A minibinder for an aspartate aminotransferase family protein

The surface we are looking at combines exposed β-strands, nonpolar patches on neighbouring helices, and loops bearing aromatic and charged side chains. It belongs to an aspartate aminotransferase family protein from an Acidimicrobiaceae bacterium, and a 70-residue minibinder covers it with a short strand and adjoining helices.

Our target is: MATAVAVANMTAMRDEGVMQHVLDTEGYFTDQLRAMGEAHACVREVRGTGFFYAVDLCADSGSDRDLSTTQEAGLRGGTLGGMVREERMTVRPDDRGYTGLTISPPLVADRTVIDDLVARVDRVADRIDAWLAGND

Our starting binder is: SNFLIFLPKTDEELKQFVRQRLLFILWLAKQGKKEKAREMFDIALRFFGDDIENDPESFKIAKEIEKALS

Structure prediction before any mutation:
């Protein structure tokens, strides 16, 4: 009885600490990702909240121009996955019908981890911009 | 194809990763933040639907989320 109650209390306190950490940190993460996206022509929009974000890609955000069919095929066919793997990020492919990155780090990620992740995504975005310029 | 960027290295780490995200979503729903919880749950189902179906603990939490959002 007493042991089970003590374990339940410790579990609830631990779980609430991680959850509060996400709430306390998500604004920083959102701001960093959106600032990264605004610096790149290939990023139409950064969407999401709570450590679940999507980076939607386009051909040119300034003119709101869609990726061409050829550009989409190239990026989805291995080019984008290769860029992400070169940054040594663990990836899981899906086929949800849009071209982009979904970013979902562990809930315990602190600002140092977030900074490193955003810097890697920023470098991927640089490569996407360069690739699109060469695959117009 | 989208690419989900995360760091779990083993099947067990992936299960814990998914369970923690579902628990956060459930906690949000119970705090009355239902629109945010719905958005995050839709994302979780999109990326982890098979993982949730194949893990009894994750499946249980997902059913609690559905109940809390109903």
């Amino acid at each position: 009885m007493a042991t089970a109650v003590a374990v339940a209390n410790m579990t609830a306190m631990r779980d609430e600490g991680v959850m509060q950490h996400v709430l306390d940190t998500e604004g920083y993460f959102t701001d960093q990702l959106r600032a990264m996206g605004e610096a790149h022509a290939c990023v139409r929009e950064v969407r999401g909240t709570g450590f679940f974000y999507a980076v939607d890609l386009c051909a040119d955000s300034g003119s709101d121009r869609d990726l061409s069919t050829t550009q989409e095929a190239g990026l989805r066919g291995g080019t984008l996955g290769g860029m992400v793997r070169e940054e040594r990020m663990t990836v899981r492919p899906d086929d949800r019908g849009y071209t982009g990155l979904t970013i979902s780090p562990p809930l315990v990620a602190d600002r140092t981890v977030i900074d490193d992740l955003v810097a890697r995504v920023d470098r991927v975005a640089d490569r996407i911009d360069a690739w699109l310029a060469g695959n117009d | 194809s989208n690419f989900l960027i995360f760091l779990p290295k083993t099947d067990e780490e992936l299960k814990q990763f998914v369970r923690q995200r579902l628990l956060f979503i459930l906690w949000l729903a119970k705090q009355g933040k239902k629109e945010k919880a719905r958005e995050m749950f839709d994302i979780a189902l999109r990326f982890f639907g098979d993982d949730i179906e194949n893990d009894p603990e994750s499946f249980k939490i997902a059913k609690e989320i559905e109940k809390a959002l109903s």

None of these binders has been made or assayed, so every structure and binding effect is a prediction. We compare each mutant with the template, the best design so far.

We begin with p.Arg46Tyr in the binder's second helix, where arginine only grazes target Arg96. This mutant is predicted to bind about as well as the template. Tyrosine rests against target Arg96, and the residue hydrogen-bonds to Arg96 and Gly97, but extra contacts need not bring a net gain. We keep arginine.

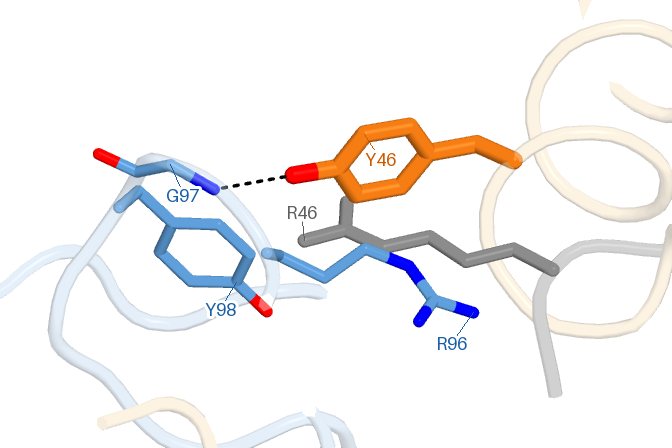
The p.Arg46Tyr site, with the old side chain gray, the new one orange, and target Arg96, Gly97 and Tyr98 blue. The close-ups each come from a single predicted structure, whose polar contacts are dashed; the text counts only contacts that most of the models share.

Next come p.Arg21Gln in the first helix and p.Phe47Lys, p.Phe48Gln and p.Asp51Ile in the second. Arg21 hydrogen-bonds to target Ser104 and Pro105, Phe47 lies against target Thr102, and Phe48 brushes target Arg92, with which Asp51 forms a salt bridge. After these substitutions, predicted affinity falls. No reliable pose emerges, though replacing aromatic rings with polar groups may cost packing.

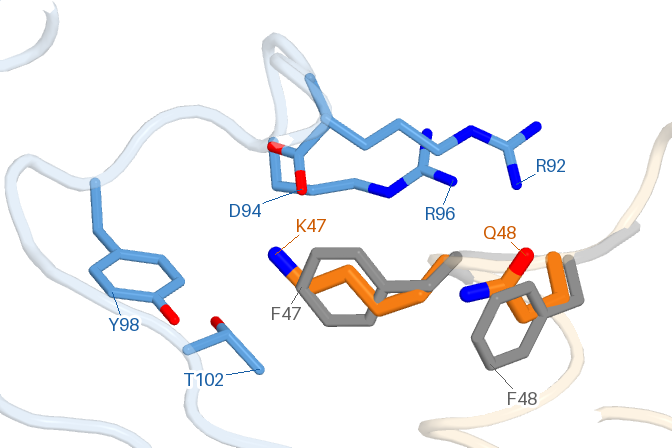
Substitutions p.Phe47Lys and p.Phe48Gln, laid onto the template's pose, near target Arg92, Asp94 and Thr102.

Now we combine p.Asn2Gly, p.Phe24Tyr, p.Lys36Glu and p.Asp51Glu. Asn2, in the opening loop, contacts target Asp94 and Tyr98. On the helices, Phe24 touches target Met19 and Val22, while Lys36 and Asp51 pair with target Glu26 and Arg92. Once these substitutions are introduced, the modelled interaction weakens. The pose is uncertain, and repulsion between binder Glu36 and target Glu26 is only one possible cause.

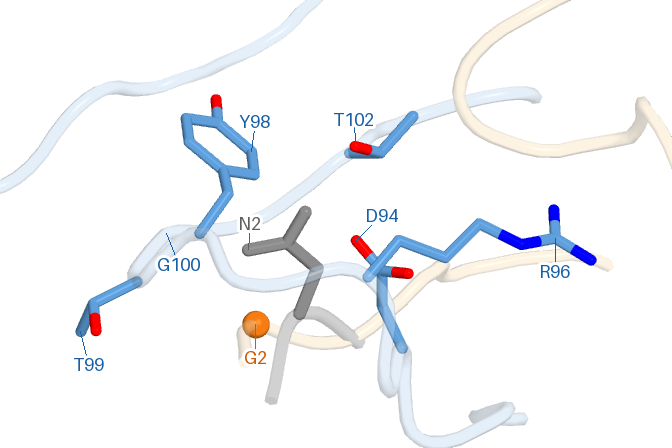
The p.Asn2Gly site beside target Asp94, Arg96 and Tyr98.

With p.Met40Tyr, we change a second-helix methionine that lies against target Gly50. The thing to know is that this weakens the predicted interaction. The binder cannot be placed reliably, but a broad, rigid ring may fit poorly so near the target's backbone.

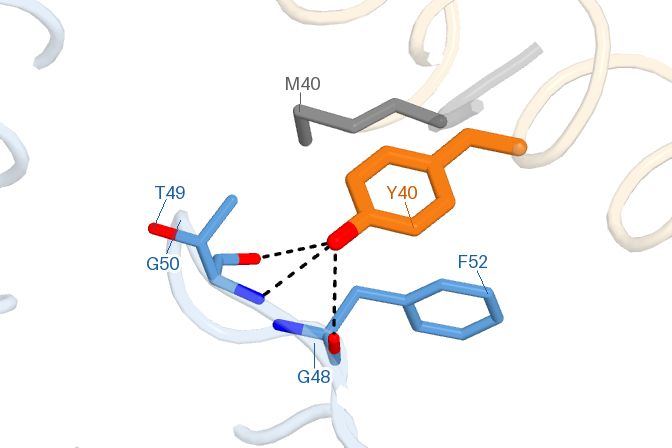
The p.Met40Tyr site with target Gly48, Thr49, Gly50 and Phe52.

A turn along that helix, p.Ile43Pro replaces an isoleucine touching target Phe52. For this binder, the substitution is computed to be roughly neutral. Proline still touches that ring, which may offset its tendency to disturb helices. The template stays.

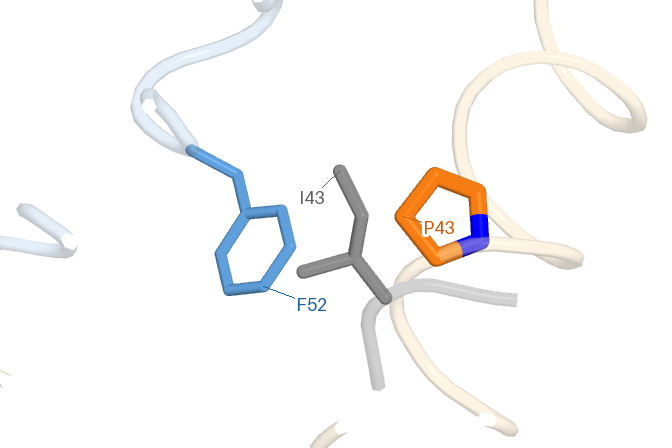
The p.Ile43Pro site next to target Phe52.

Consider p.Asn2Val, p.Phe3Leu, p.Leu14Phe and p.Leu28Lys together. Asn2 meets target Asp94 and Tyr98, and the strand's Phe3 nestles among target Leu80, Gly81, Val91 and Pro93. In the first helix, Leu14 skims target Arg92 and Leu28 contacts target Leu23. In this mutant, predicted recognition is poorer. Lost nonpolar packing is plausible, but with several changes and no dependable pose we cannot assign blame.

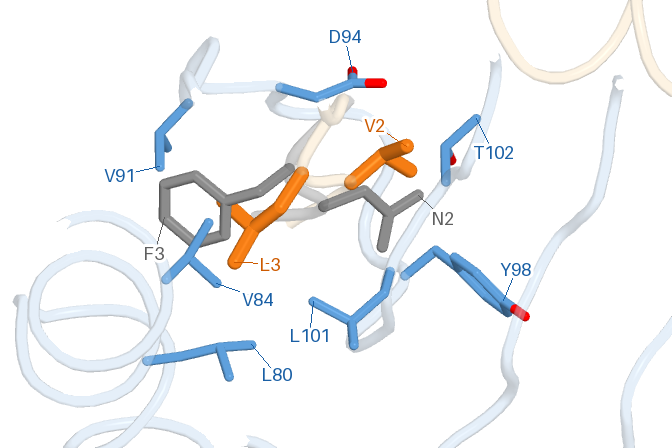
Substitutions p.Phe3Leu and p.Asn2Val among target Leu80, Val91, Asp94 and Tyr98.

The substitution p.Glu39Lys reverses a second-helix charge that lies just within reach of target Gly48 and Thr49. This mutant is predicted to underperform the template. Its placement is unresolved, and such faint original contacts do not explain the loss.

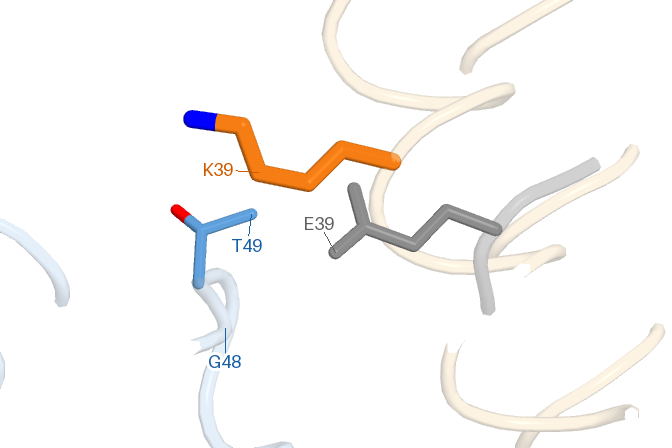
The p.Glu39Lys site beside target Gly48 and Thr49.

On the binder's strand, p.Leu7Phe enlarges a residue that hardly meets target Thr90. After this substitution, we expect roughly the template's affinity. The ring leans on target Arg92, apparently to little benefit, and is not carried forward.

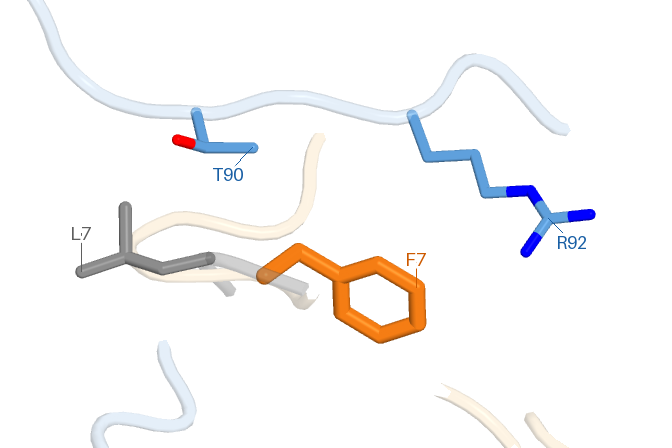
The p.Leu7Phe site near target Thr90 and Arg92, with the old binder laid onto the new pose.

Back on the helices, we take p.Arg21Glu, p.Leu23Phe, p.Phe24Asp and p.Met40Ala. Arg21 hydrogen-bonds to target Ser104 and Pro105, binder Leu23 grazes target Met19, Phe24 covers target Met19 and Val22, and Met40 meets target Gly50. Once these are introduced, the predicted interaction weakens sharply. There is no trustworthy pose, but placing charged aspartate against a nonpolar patch could be costly.

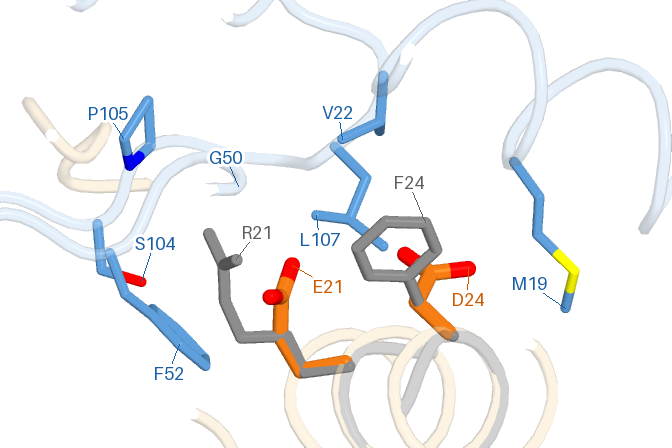
Substitutions p.Arg21Glu and p.Phe24Asp, laid onto the template's pose, near target Met19, Val22, Ser104 and Pro105.

With p.Ile5Leu, we reshape a strand residue that touches target Met89 and pairs with the backbone of target Thr102. The point here is that the modelled interaction is essentially left alone. Leucine keeps those contacts and also reaches target Val84 and Ile103, so either isomer seems to fit. We retain isoleucine.

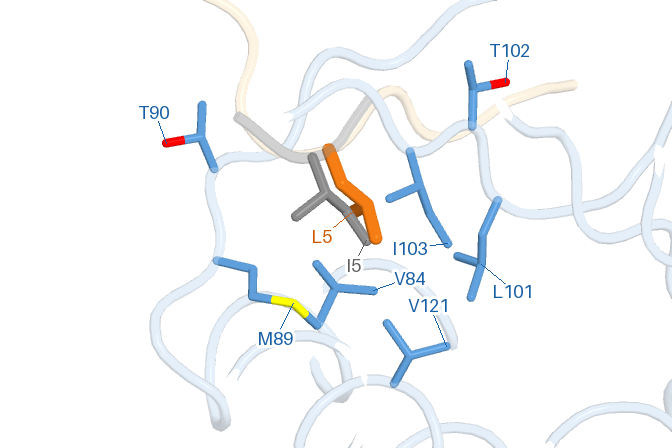
The p.Ile5Leu site among target Val84, Met89, Thr102 and Ile103.

In the second helix, p.Asp51Lys replaces the salt-bridge partner of target Arg92. For this binder, the change is about neutral for predicted binding. Lysine finds no lasting contact, suggesting that the bridge contributes little, as is common when water competes for charges. The template is unchanged.

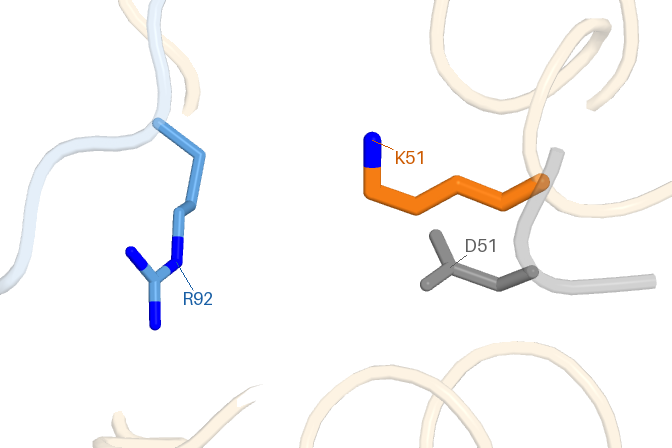
The p.Asp51Lys site with target Arg92.

Returning to the strand, p.Leu7Ala shortens the leucine that brushes target Thr90. In this mutant, computed recognition about equals the template's. Alanine contacts target Val91. Since phenylalanine is also tolerated, size seems to matter little here in the starting design, which remains our template.

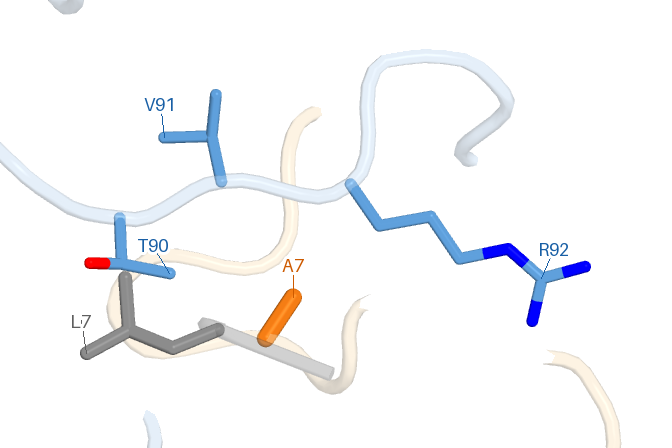
The p.Leu7Ala site near target Thr90, Val91 and Arg92, with the old binder laid onto the new pose.

Now take p.Asn2Trp, p.Pro8Glu, p.Leu23Glu and p.Met40Ile. Asn2 contacts target Asp94 and Tyr98, while Pro8, in the loop after the strand, has no steady partner. Binder Leu23 skims target Met19, and Met40 rests on target Gly50. This mutant is predicted to outperform the template, and it takes over that role.

Trp2 keeps the backbone bond to target Asp94 and spreads across target Ala54, Arg96, Gly100 and Leu101. Glu8 forms a salt bridge with target Arg88, and Ile40 contacts target Thr49, Gly50 and Phe52. Glu23, however, approaches the like charge of target Asp15. Broader packing and the new bridge may outweigh that repulsion, but no single substitution can take the credit.

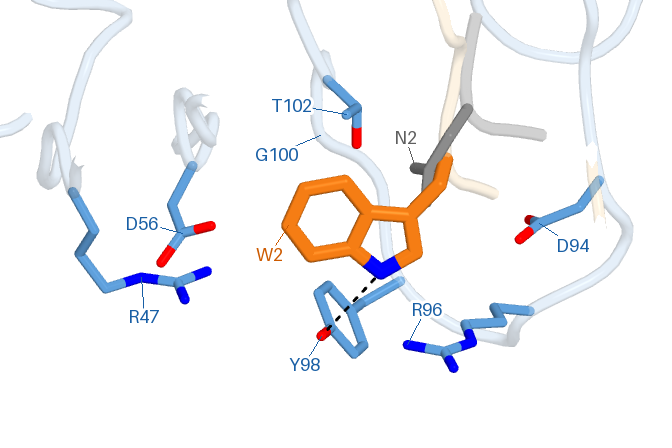
The p.Asn2Trp site with target Asp94, Arg96, Tyr98 and Gly100.

On this template we try p.Arg21Val. The first-helix arginine now hydrogen-bonds to target Ser104 and the backbones of Gly50, Phe51 and Pro105, and lies against target Phe51, Phe52 and Leu107. After the substitution, the binder shows a large gain in predicted affinity and becomes the template.

Valine keeps only the packing against target Phe51 and Phe52. A compact nonpolar group probably suits these rings better than a charge that must shed water to lie there. Elsewhere, binder Ser1 rearranges its contacts and Trp2 reaches target Leu67.

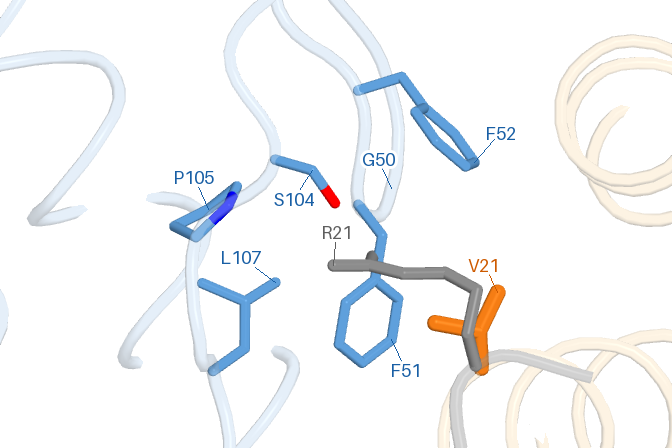
The p.Arg21Val site among target Phe51, Phe52, Ser104 and Pro105.

The substitution p.Phe47Tyr adds a hydroxyl to a second-helix ring lying against target Phe52, Asp94 and Thr102. Once it is introduced, the computed interaction weakens. Tyrosine preserves the packing and even hydrogen-bonds to target Asp94 and Thr102, although binder Phe17 loses touch with target Ser104. Perhaps the new bonds do not repay the cost of burying the hydroxyl.

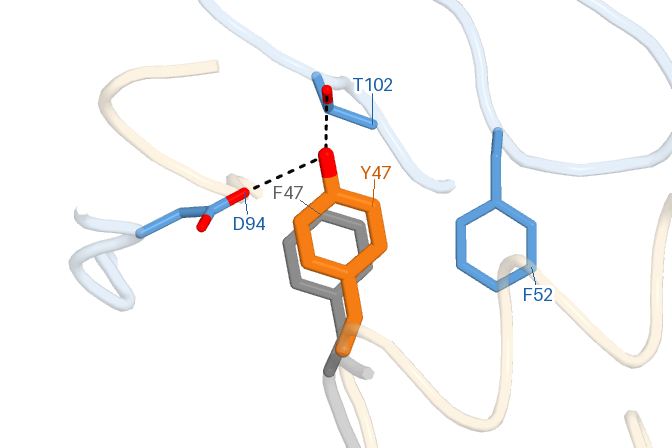
The p.Phe47Tyr site with target Phe52, Asp94 and Thr102.

Next we combine p.Leu7Tyr, p.Glu8Phe, p.Arg46Glu and p.Asp51Glu. In this template, Leu7 sits against target Pro106, Leu117 and Arg120, and Glu8 against target Arg88 and Met89. Arg46 lies by the like-charged target Arg96, and Asp51 pairs with target Arg92. What matters is that together they greatly weaken the predicted interaction. No pose is convincing, though tyrosine might crowd the now more enclosed position 7.

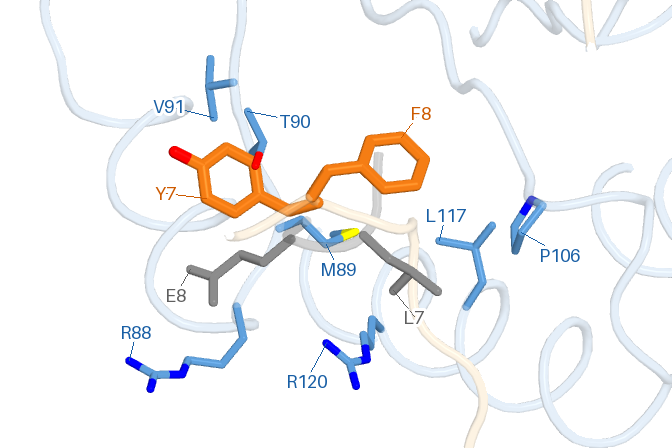
Substitutions p.Leu7Tyr and p.Glu8Phe, laid onto the template's pose, near target Arg88, Met89, Pro106 and Leu117.

Another mutant carries p.Trp2Lys, p.Leu4Asn, p.Gln16Leu and p.Ala44Phe. Trp2 lies among target residues including Leu67, Leu75 and Leu80, and the strand's Leu4 touches target Phe52, Arg92 and Thr102. On the helices, Gln16 meets target Ala6 and Ala44 meets target Phe52. For this binder, the combination severely hinders predicted binding. The geometry is uncertain, but lost nonpolar packing at positions 2 and 4 and crowding at 44 could each contribute.

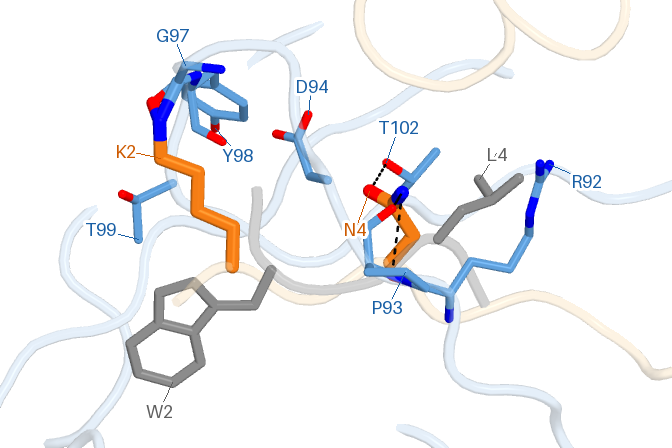
Substitutions p.Trp2Lys and p.Leu4Asn near target Arg92, Asp94, Thr99 and Thr102.

In the loop after the strand, p.Lys9Phe replaces a lysine with no persistent target contact. In this mutant, predicted recognition is greatly improved, and we keep it. Phenylalanine settles against target Ala4. Binder Glu13, Phe17 and Gln20 gain contacts with target Val5, Pro105 and Ala8, respectively, while Leu4 leaves target Phe52. The ring may help seat the target's N-terminal segment along the first helix.

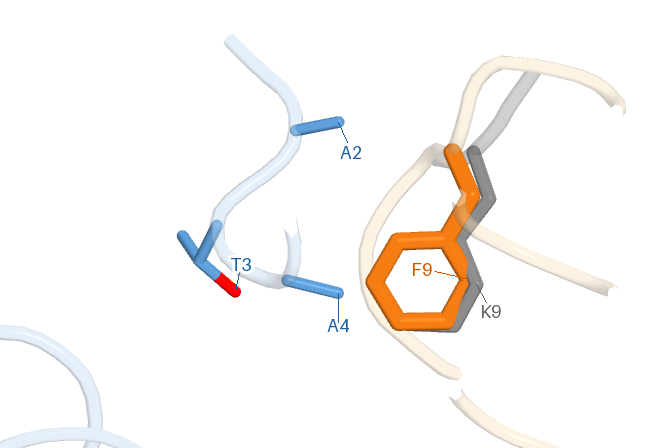
The p.Lys9Phe site beside target Ala2, Thr3 and Ala4.

That gives us the best design overall, carrying p.Asn2Trp, p.Pro8Glu, p.Lys9Phe, p.Arg21Val, p.Leu23Glu and p.Met40Ile. Its interface is confidently modelled, and it is predicted to bind far better than the starting binder.

Its sequence is: SWFLIFLEFTDEELKQFVRQVLEFILWLAKQGKKEKAREIFDIALRFFGDDIENDPESFKIAKEIEKALS

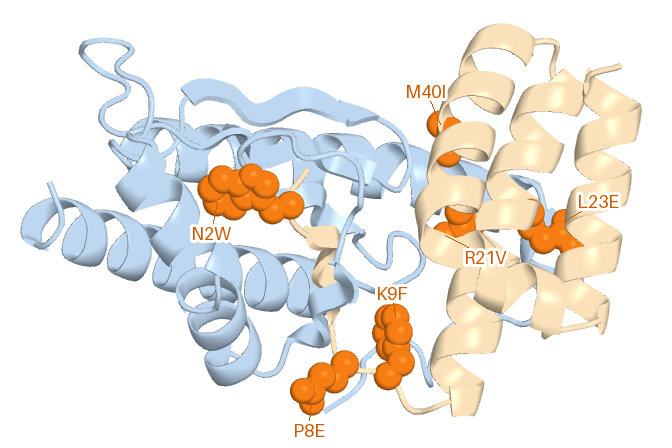
The whole final complex, with the target pale blue, the binder pale orange, and side chains that differ from the start as orange spheres.

So what does this target want? The predictions favor backbone pairing between binder residues 2 to 6 and the target's strands and adjoining loop, around Arg92 and Thr102. Nonpolar side chains line this stretch, with Trp2 among the target's leucines and Phe3, Ile5 and Leu7 on nearby hydrophobic surfaces. On the helices, they favor surrounding target Phe51 and Phe52 with nonpolar groups, including binder Val21, Ile40, a small Ala44 and Phe47, while Phe24 and Trp27 cover target Met19, Val22 and Leu23.

The clearest individual preferences are a compact nonpolar residue at binder position 21 and an aromatic ring at 9. Glu8 and Glu23 finish paired with target Arg88 and Arg14, although their separate value is untested. The predictions disfavor tyrosine at binder positions 40 and 47, lysine at 39 and, less certainly, polar or charged replacements for the nonpolar anchors. On this surface, they tend to reward a well-fitted nonpolar side chain more than an added hydrogen bond.